User: The target is a Raf-like protein from Actinomyces, possibly just one domain of it, and the binder is a 64-residue minibinder.

Target: MLRRWDRSKSSWEGRVSGSPGLGVSSPGIDGDGRFLPGHTGRGADASPELRLDGLTQDAERLAVVLTDETHPLLGTMTHWLVWNLPAGPVIGGGLPPGRTTRDGAVQGRGYGLHRYRGPKPPRGTSHRYSLLVLALDAPLDCPASAGSRRFWRAASGHVLQWGVLEGVFE

Starting binder: MTDYEKRVHKFLEKTLTPEEKKFLPDKKEEFEKEFGFVKDTDAAEEDIEEDARQIFVNFVLHQL

Predicted complex (target, then binder):
Amino acid sequence: MLRRWDRSKSSWEGRVSGSPGLGVSSPGIDGDGRFLPGHTGRGADASPELRLDGLTQDAERLAVVLTDETHPLLGTMTHWLVWNLPAGPVIGGGLPPGRTTRDGAVQGRGYGLHRYRGPKPPRGTSHRYSLLVLALDAPLDCPASAGSRRFWRAASGHVLQWGVLEGVFE
Amino acid sequence: MTDYEKRVHKFLEKTLTPEEKKFLPDKKEEFEKEFGFVKDTDAAEEDIEEDARQIFVNFVLHQL
Repeated sequence: MLRRWDRSKSSWEGRVSGSPGLGVSSPGIDGDGRFLPGHTGRGADASPELRLDGLTQDAERLAVVLTDETHPLLGTMTHWLVWNLPAGPVIGGGLPPGRTTRDGAVQGRGYGLHRYRGPKPPRGTSHRYSLLVLALDAPLDCPASAGSRRFWRAASGHVLQWGVLEGVFE
Repeated sequence: MTDYEKRVHKFLEKTLTPEEKKFLPDKKEEFEKEFGFVKDTDAAEEDIEEDARQIFVNFVLHQL
């Protein structure tokens, strides 16, 4: 069943708590706000490096959610879920496929896969994406088999701070 | 087909209308080529349904 969203809202805006204003940037998104091809399905499809500014000292772990927010009638599409990353100012790029990533982080399901699945919009179209970063007060008890809905239930009440980096690709 | 793949196809068969099914590839190789192969035996039904919906929407978007 398809779900329609107001263009001013995303699937994650009603779910985040805690303080906004975590700065999120990436060398994988250029000055025009475009994903570089190496971080997309038109290239190597590697996760981009994420750089965090103003991360709270209370953060114990991080989570990252990549979503496509373009089509309100088709709903938000979850491309990548990772949680229990160590808290720090940089999340390294190129996370390998698998249910577990470096440092014991958990990589959930995006399109049924345990890996970064970057932008690959239909040719001739431009899609808008959000890289949401969550600062968590504790590791989540959430299995790698979880998709978006179970992830958000597990994260409920644990988010201290969050930030979003938006990008486009065509 | 694996258990995961069977569960996805079963959900799509039960859920999609005849018109919607026309967006799915006829050959299983094309389905696997796009999405690869997941062997999660511990996925809950809601996770399978979420995956199936996103996979279907992807095929729709690439045919519009």

What is the site like?

Advisor: It is mostly loops, with target arginines R99, R109, R117, R150 and R153 facing acidic binder residues. The binder's third helix also lies against the target's L74, M77 and Y111. All structures and outcomes here are computed predictions, with no laboratory measurement behind them.

User: What does F35Y do in the binder's second helix?

Advisor: It ranks better than the start and becomes the current lead. Phenylalanine rests against the target's Y111 and R117. Tyrosine touches target L113 and hydrogen-bonds to R117 and the Y111 backbone, so the added hydroxyl probably suits this polar spot.

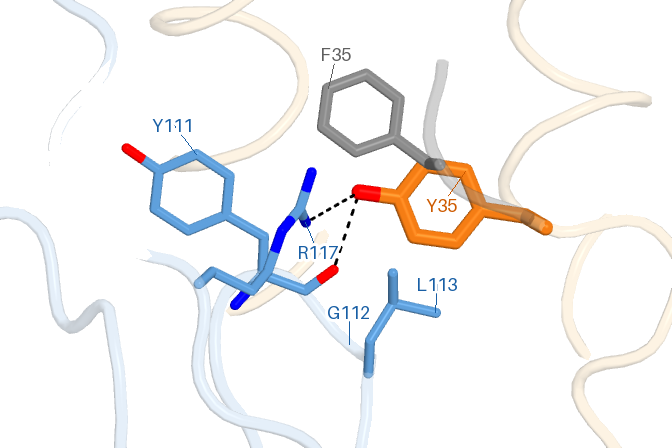
F35Y near target Y111, G112, L113 and R117, with the old binder overlaid on the new pose, the old side chain gray, the new orange and target residues blue. These views use one predicted model apiece and draw its polar contacts as dashes; some don't hold up in repeat predictions, and the text doesn't count them.

User: And A44R with D51L?

Advisor: This variant is a far poorer predicted binder than the current lead. Loop residue 44 now brings positive charge near the target's R150 and R153. In the third helix, leucine forfeits D51's salt bridge to target R109 and hydrogen bond to the G112 backbone. Either substitution could be responsible.

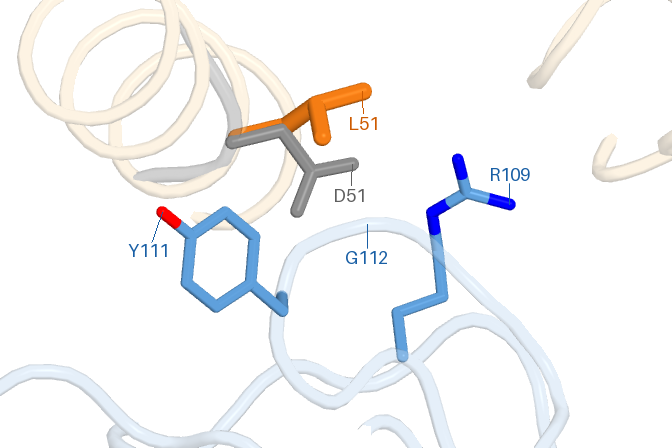
D51L beside target R109, Y111 and G112.

User: How about T15Y with E50N?

Advisor: The pair is computed to be strongly unfavorable. T15, in the first helix, has no stable contact, whereas E50 hydrogen-bonds to the target's S148 and R149 and pairs with the latter's charge. Neutral asparagine may serve less well, but the variant cannot be placed reliably, leaving the cause uncertain.

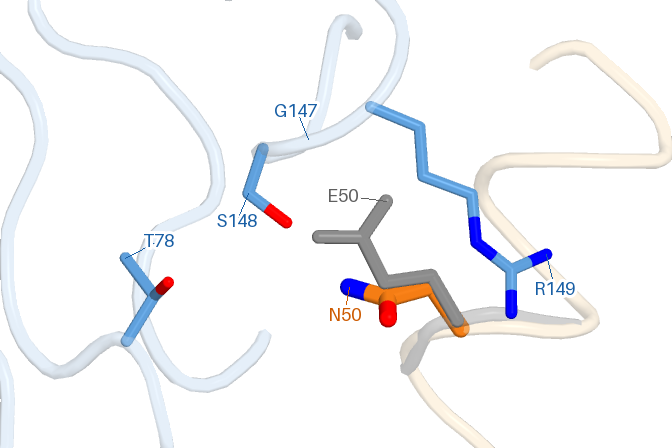
E50N with target T78, G147, S148 and R149.

User: What happens with E34N and Q54M?

Advisor: They rank worse. In the second helix, asparagine drops E34's salt bridge to target R117. In the third, methionine still touches target Y111 but loses Q54's contact with M77 and hydrogen bond to the T78 backbone. Both remove polar links, so their effects cannot be separated.

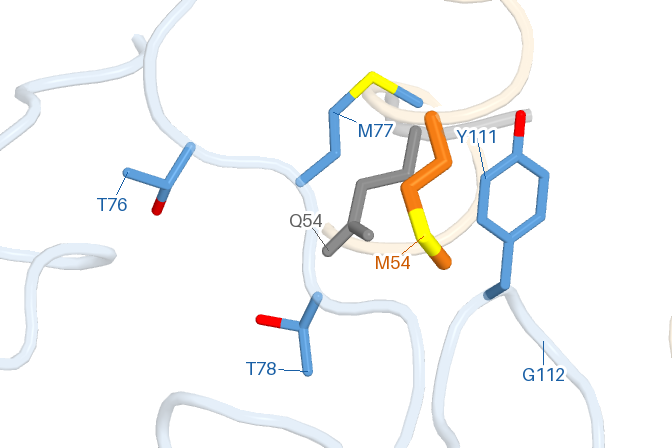
Q54M among target T76, M77, T78, Y111 and G112.

User: And E19M with E49D?

Advisor: These are predicted to diminish binding sharply. Position 19, in the second helix, has no lasting target contact either way, and shortening E49 in the third removes only a glancing one with target R149. Binder I55 also leaves target Y111, but the contacts hardly explain so large a drop.

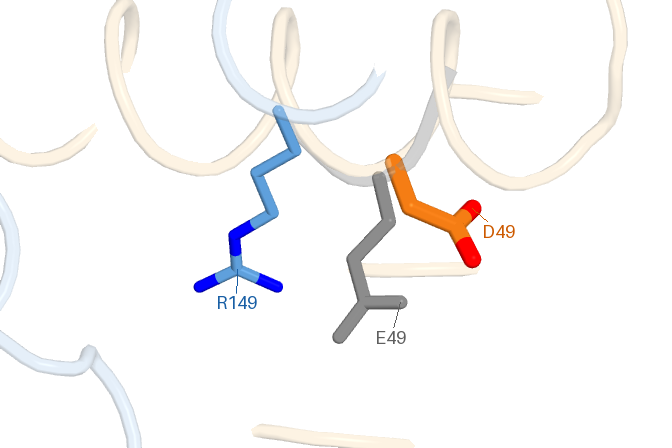
E49D near target R149.

User: What about R53N and F56W in the third helix?

Advisor: The variant ranks about level with the current lead, which stays. R53 and F56 touch the target's W5 and L2 respectively, while their replacements only graze R3. Those original contacts appear dispensable, unless gains elsewhere offset them.

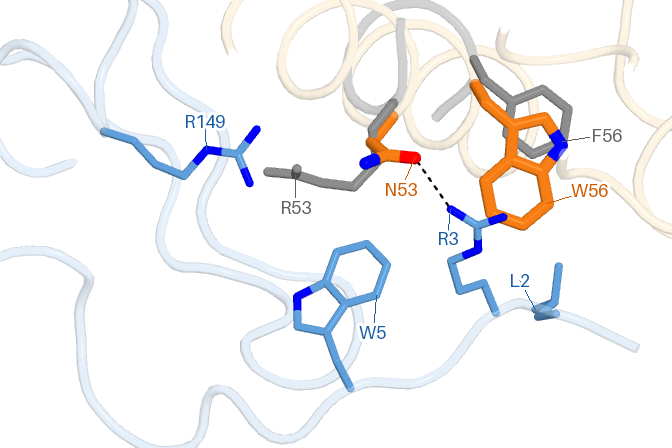
R53N and F56W with target L2, R3, W5 and R149.

User: How does the loop substitution A43V fare?

Advisor: It is computed to be unfavorable. Alanine skims the target's R109 and S145, and valine sits more firmly against R109. However, binder D40 stops nestling against that arginine, and Y35 and E50 lose hydrogen bonds. The branched side chain may disturb its neighbors.

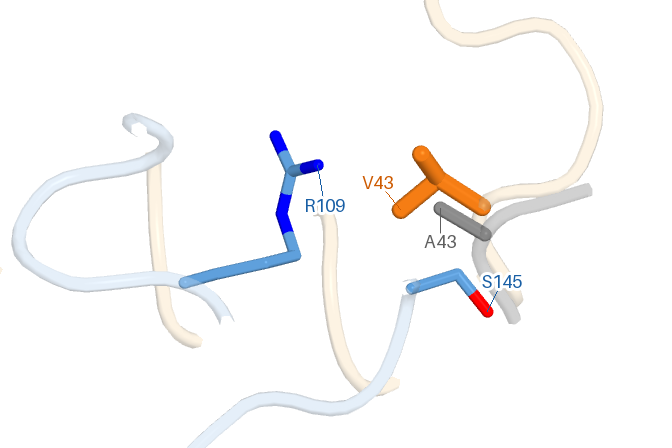
A43V near target R109 and S145.

User: And N58D in the third helix?

Advisor: That gives a poorer predicted binder. Asparagine leans on target Y111, while aspartate hydrogen-bonds to it and H71 and touches M77. Yet the binder shifts, breaking E34's salt bridge to target R117 and Y35's bond to the Y111 backbone. The local gain seems to cost more elsewhere.

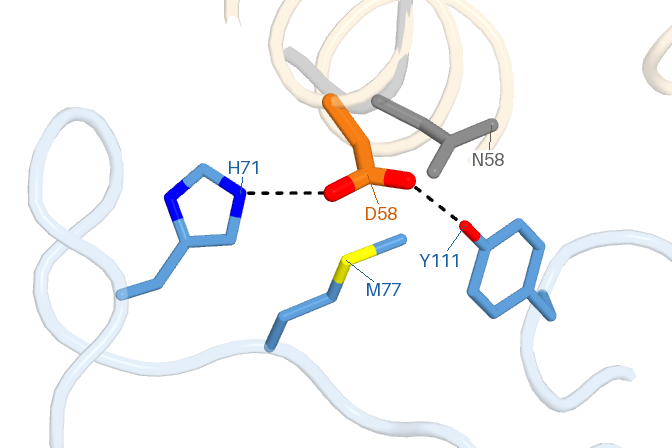
N58D with target H71, M77 and Y111.

User: What comes of E19V with E46L?

Advisor: They rank much worse. E19 has no persistent contact, but E46, in the third helix, lies against target R150 and forms a salt bridge with R153, which leucine cannot do. No dependable pose emerges, and the other variant changing E19 also ranks far worse, so E46L cannot take the blame alone.

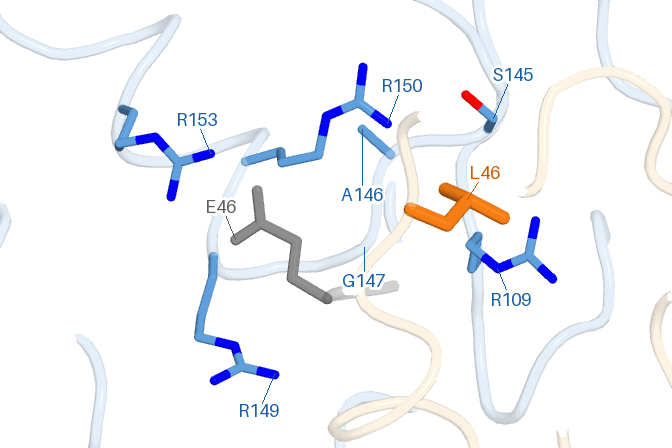
E46L overlaid on the earlier design's pose, with target R109, S145, A146, G147, R149, R150 and R153.

User: What does I55L do?

Advisor: It is predicted to diminish binding. From the third helix, isoleucine contacts the target's Y111. Leucine does not, and binder Y35 loses its hydrogen bonds too. Since the two are isomers, side-chain shape probably matters here.

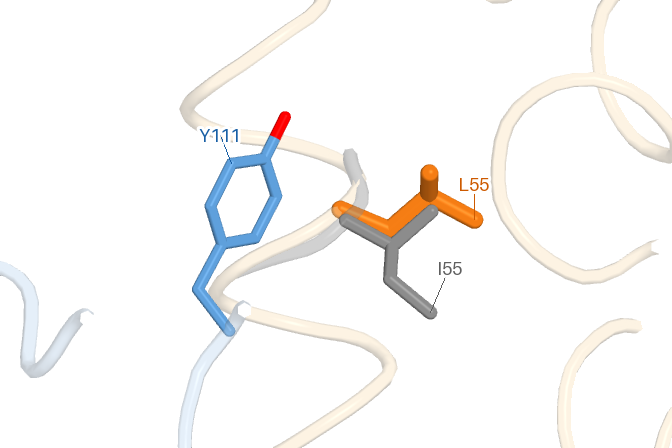
I55L beside target Y111.

User: And V38F with D40H in the loop?

Advisor: This variant ranks worse. Phenylalanine lies against target L113 and H114, where valine only brushes G112 and L113. Histidine hydrogen-bonds to target R109 but gives up D40's salt bridges with R99 and R109. Lost charge pairing may outweigh the added packing, though neither substitution is tested alone.

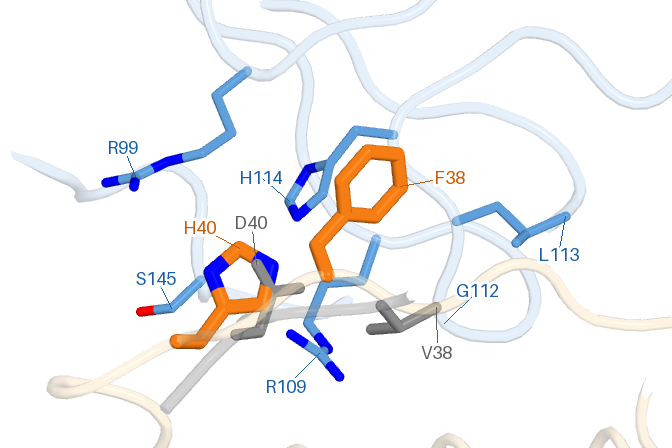
V38F and D40H with target R99, R109, G112, L113, H114 and S145.

User: What about Y4W in the first helix?

Advisor: It is computed to be highly unfavorable. Both rings make only slight contact with target R109, but binder Y35 and I55 lose their hold on target Y111. The bulkier ring may unsettle the binder's own packing, as its direct contacts explain little.

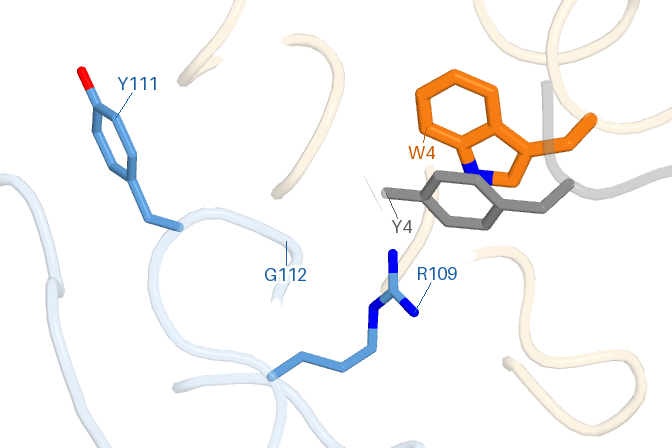
Y4W near target R109, Y111 and G112.

User: How do F37Y and V57G fare?

Advisor: Together they are predicted to boost binding, and this variant becomes the current lead. Loop position 37 has no regular target contact either way. Glycine gives up V57's packing against target M77, while binder Q54, N58 and V60 gain contacts with target L74, M77 and L73 respectively. Removing bulk may let the third helix settle closer, though F37Y could contribute.

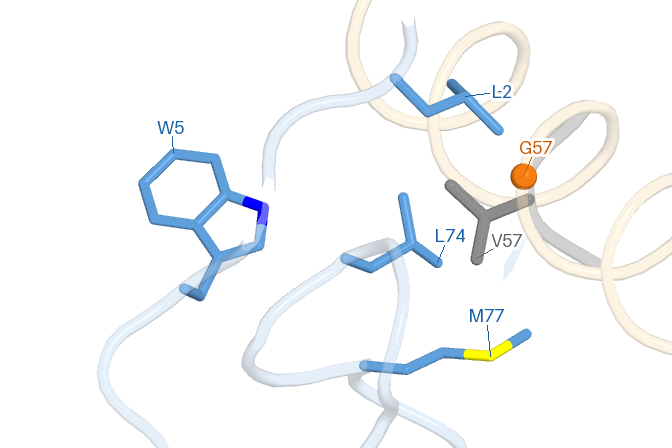
V57G with target L2, W5, L74 and M77.

User: And E20K with Y35K?

Advisor: The result is a much poorer predicted binder than the current lead. In the second helix, E20 hydrogen-bonds to the target's L2 backbone, and Y35 engages target Y111, G112, L113 and R117. Neither lysine keeps a stable contact, and added positive charge probably suits this arginine-rich surface badly.

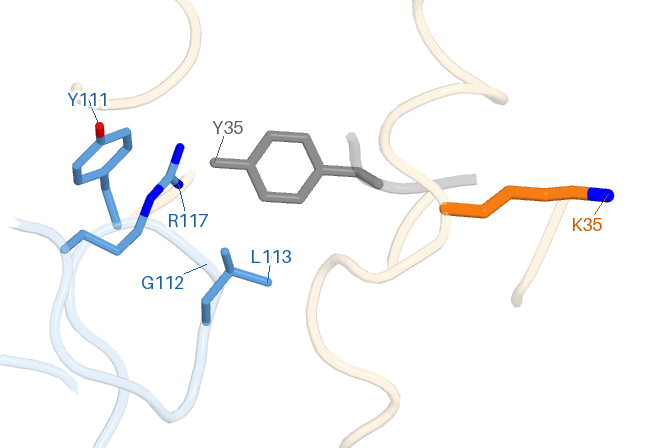
Y35K with target Y111, G112, L113 and R117.

User: What does E20R do alone?

Advisor: It ranks far worse. Arginine loses glutamate's bond to the target's L2 backbone, and binder E34 and Y35 lose their links to target R117 and Y111. Both positive replacements drop the L2 bond, suggesting that position 20 needs an acceptor or a negative charge.

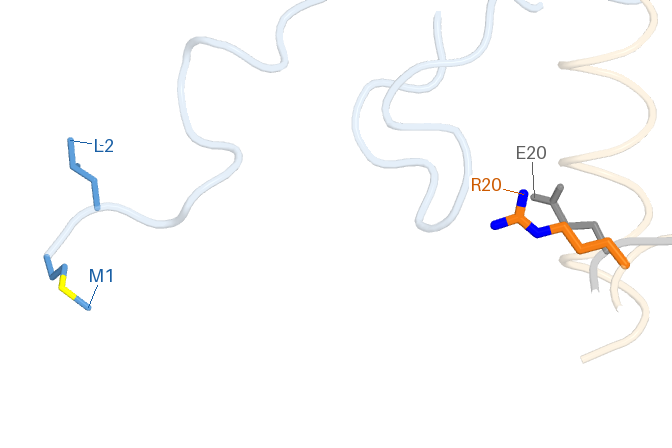
E20R near target M1 and L2.

User: And D42V with L61F?

Advisor: They are predicted to diminish binding greatly. Valine removes D42's salt bridge from the loop to target R99. In the third helix, L61 fits among target H71, P72, L73 and P122, whereas phenylalanine meets L2 and L74 as the binder shifts. Lost charge, excess bulk or both could be the cause.

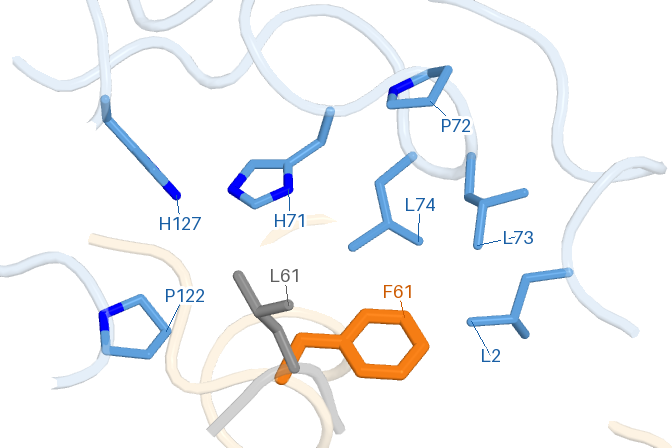
L61F with target L2, H71, P72, L73, L74, P122 and H127.

User: Which design ranks best overall?

Advisor: The one carrying F35Y, F37Y and V57G, a better predicted binder than the start, with a confidently modelled interface.

Final binder: MTDYEKRVHKFLEKTLTPEEKKFLPDKKEEFEKEYGYVKDTDAAEEDIEEDARQIFGNFVLHQL

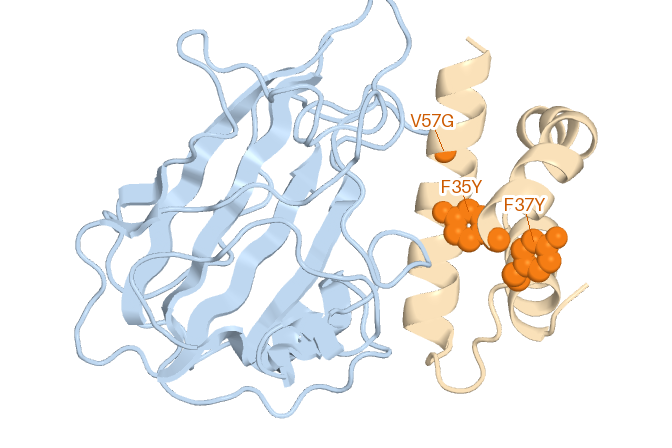
The final complex, with the target pale blue, the binder pale orange and side chains that differ from the start as orange spheres.

User: So what does this target want from a binder?

Advisor: The predictions favor acidic side chains facing its arginines: binder E34 at R117, D40 and D51 at R109, D42 at R99, E46 at R153 and D47 at R150. Binder E50 and Q54 add hydrogen bonds to the target backbone. Much of this evidence comes from paired substitutions, so individual contributions are uncertain.

Single substitutions favor binder tyrosines at 4 and 35, glutamate at 20, a small residue at 43, isoleucine at 55 and neutral asparagine at 58. Glycine at 57 is favored alongside Y37, with binder V60 and L61 supplying nonpolar contact around target L73.

The predictions argue against adding positive charge, stripping interface acids, or gaining a local contact at the expense of the surrounding ones.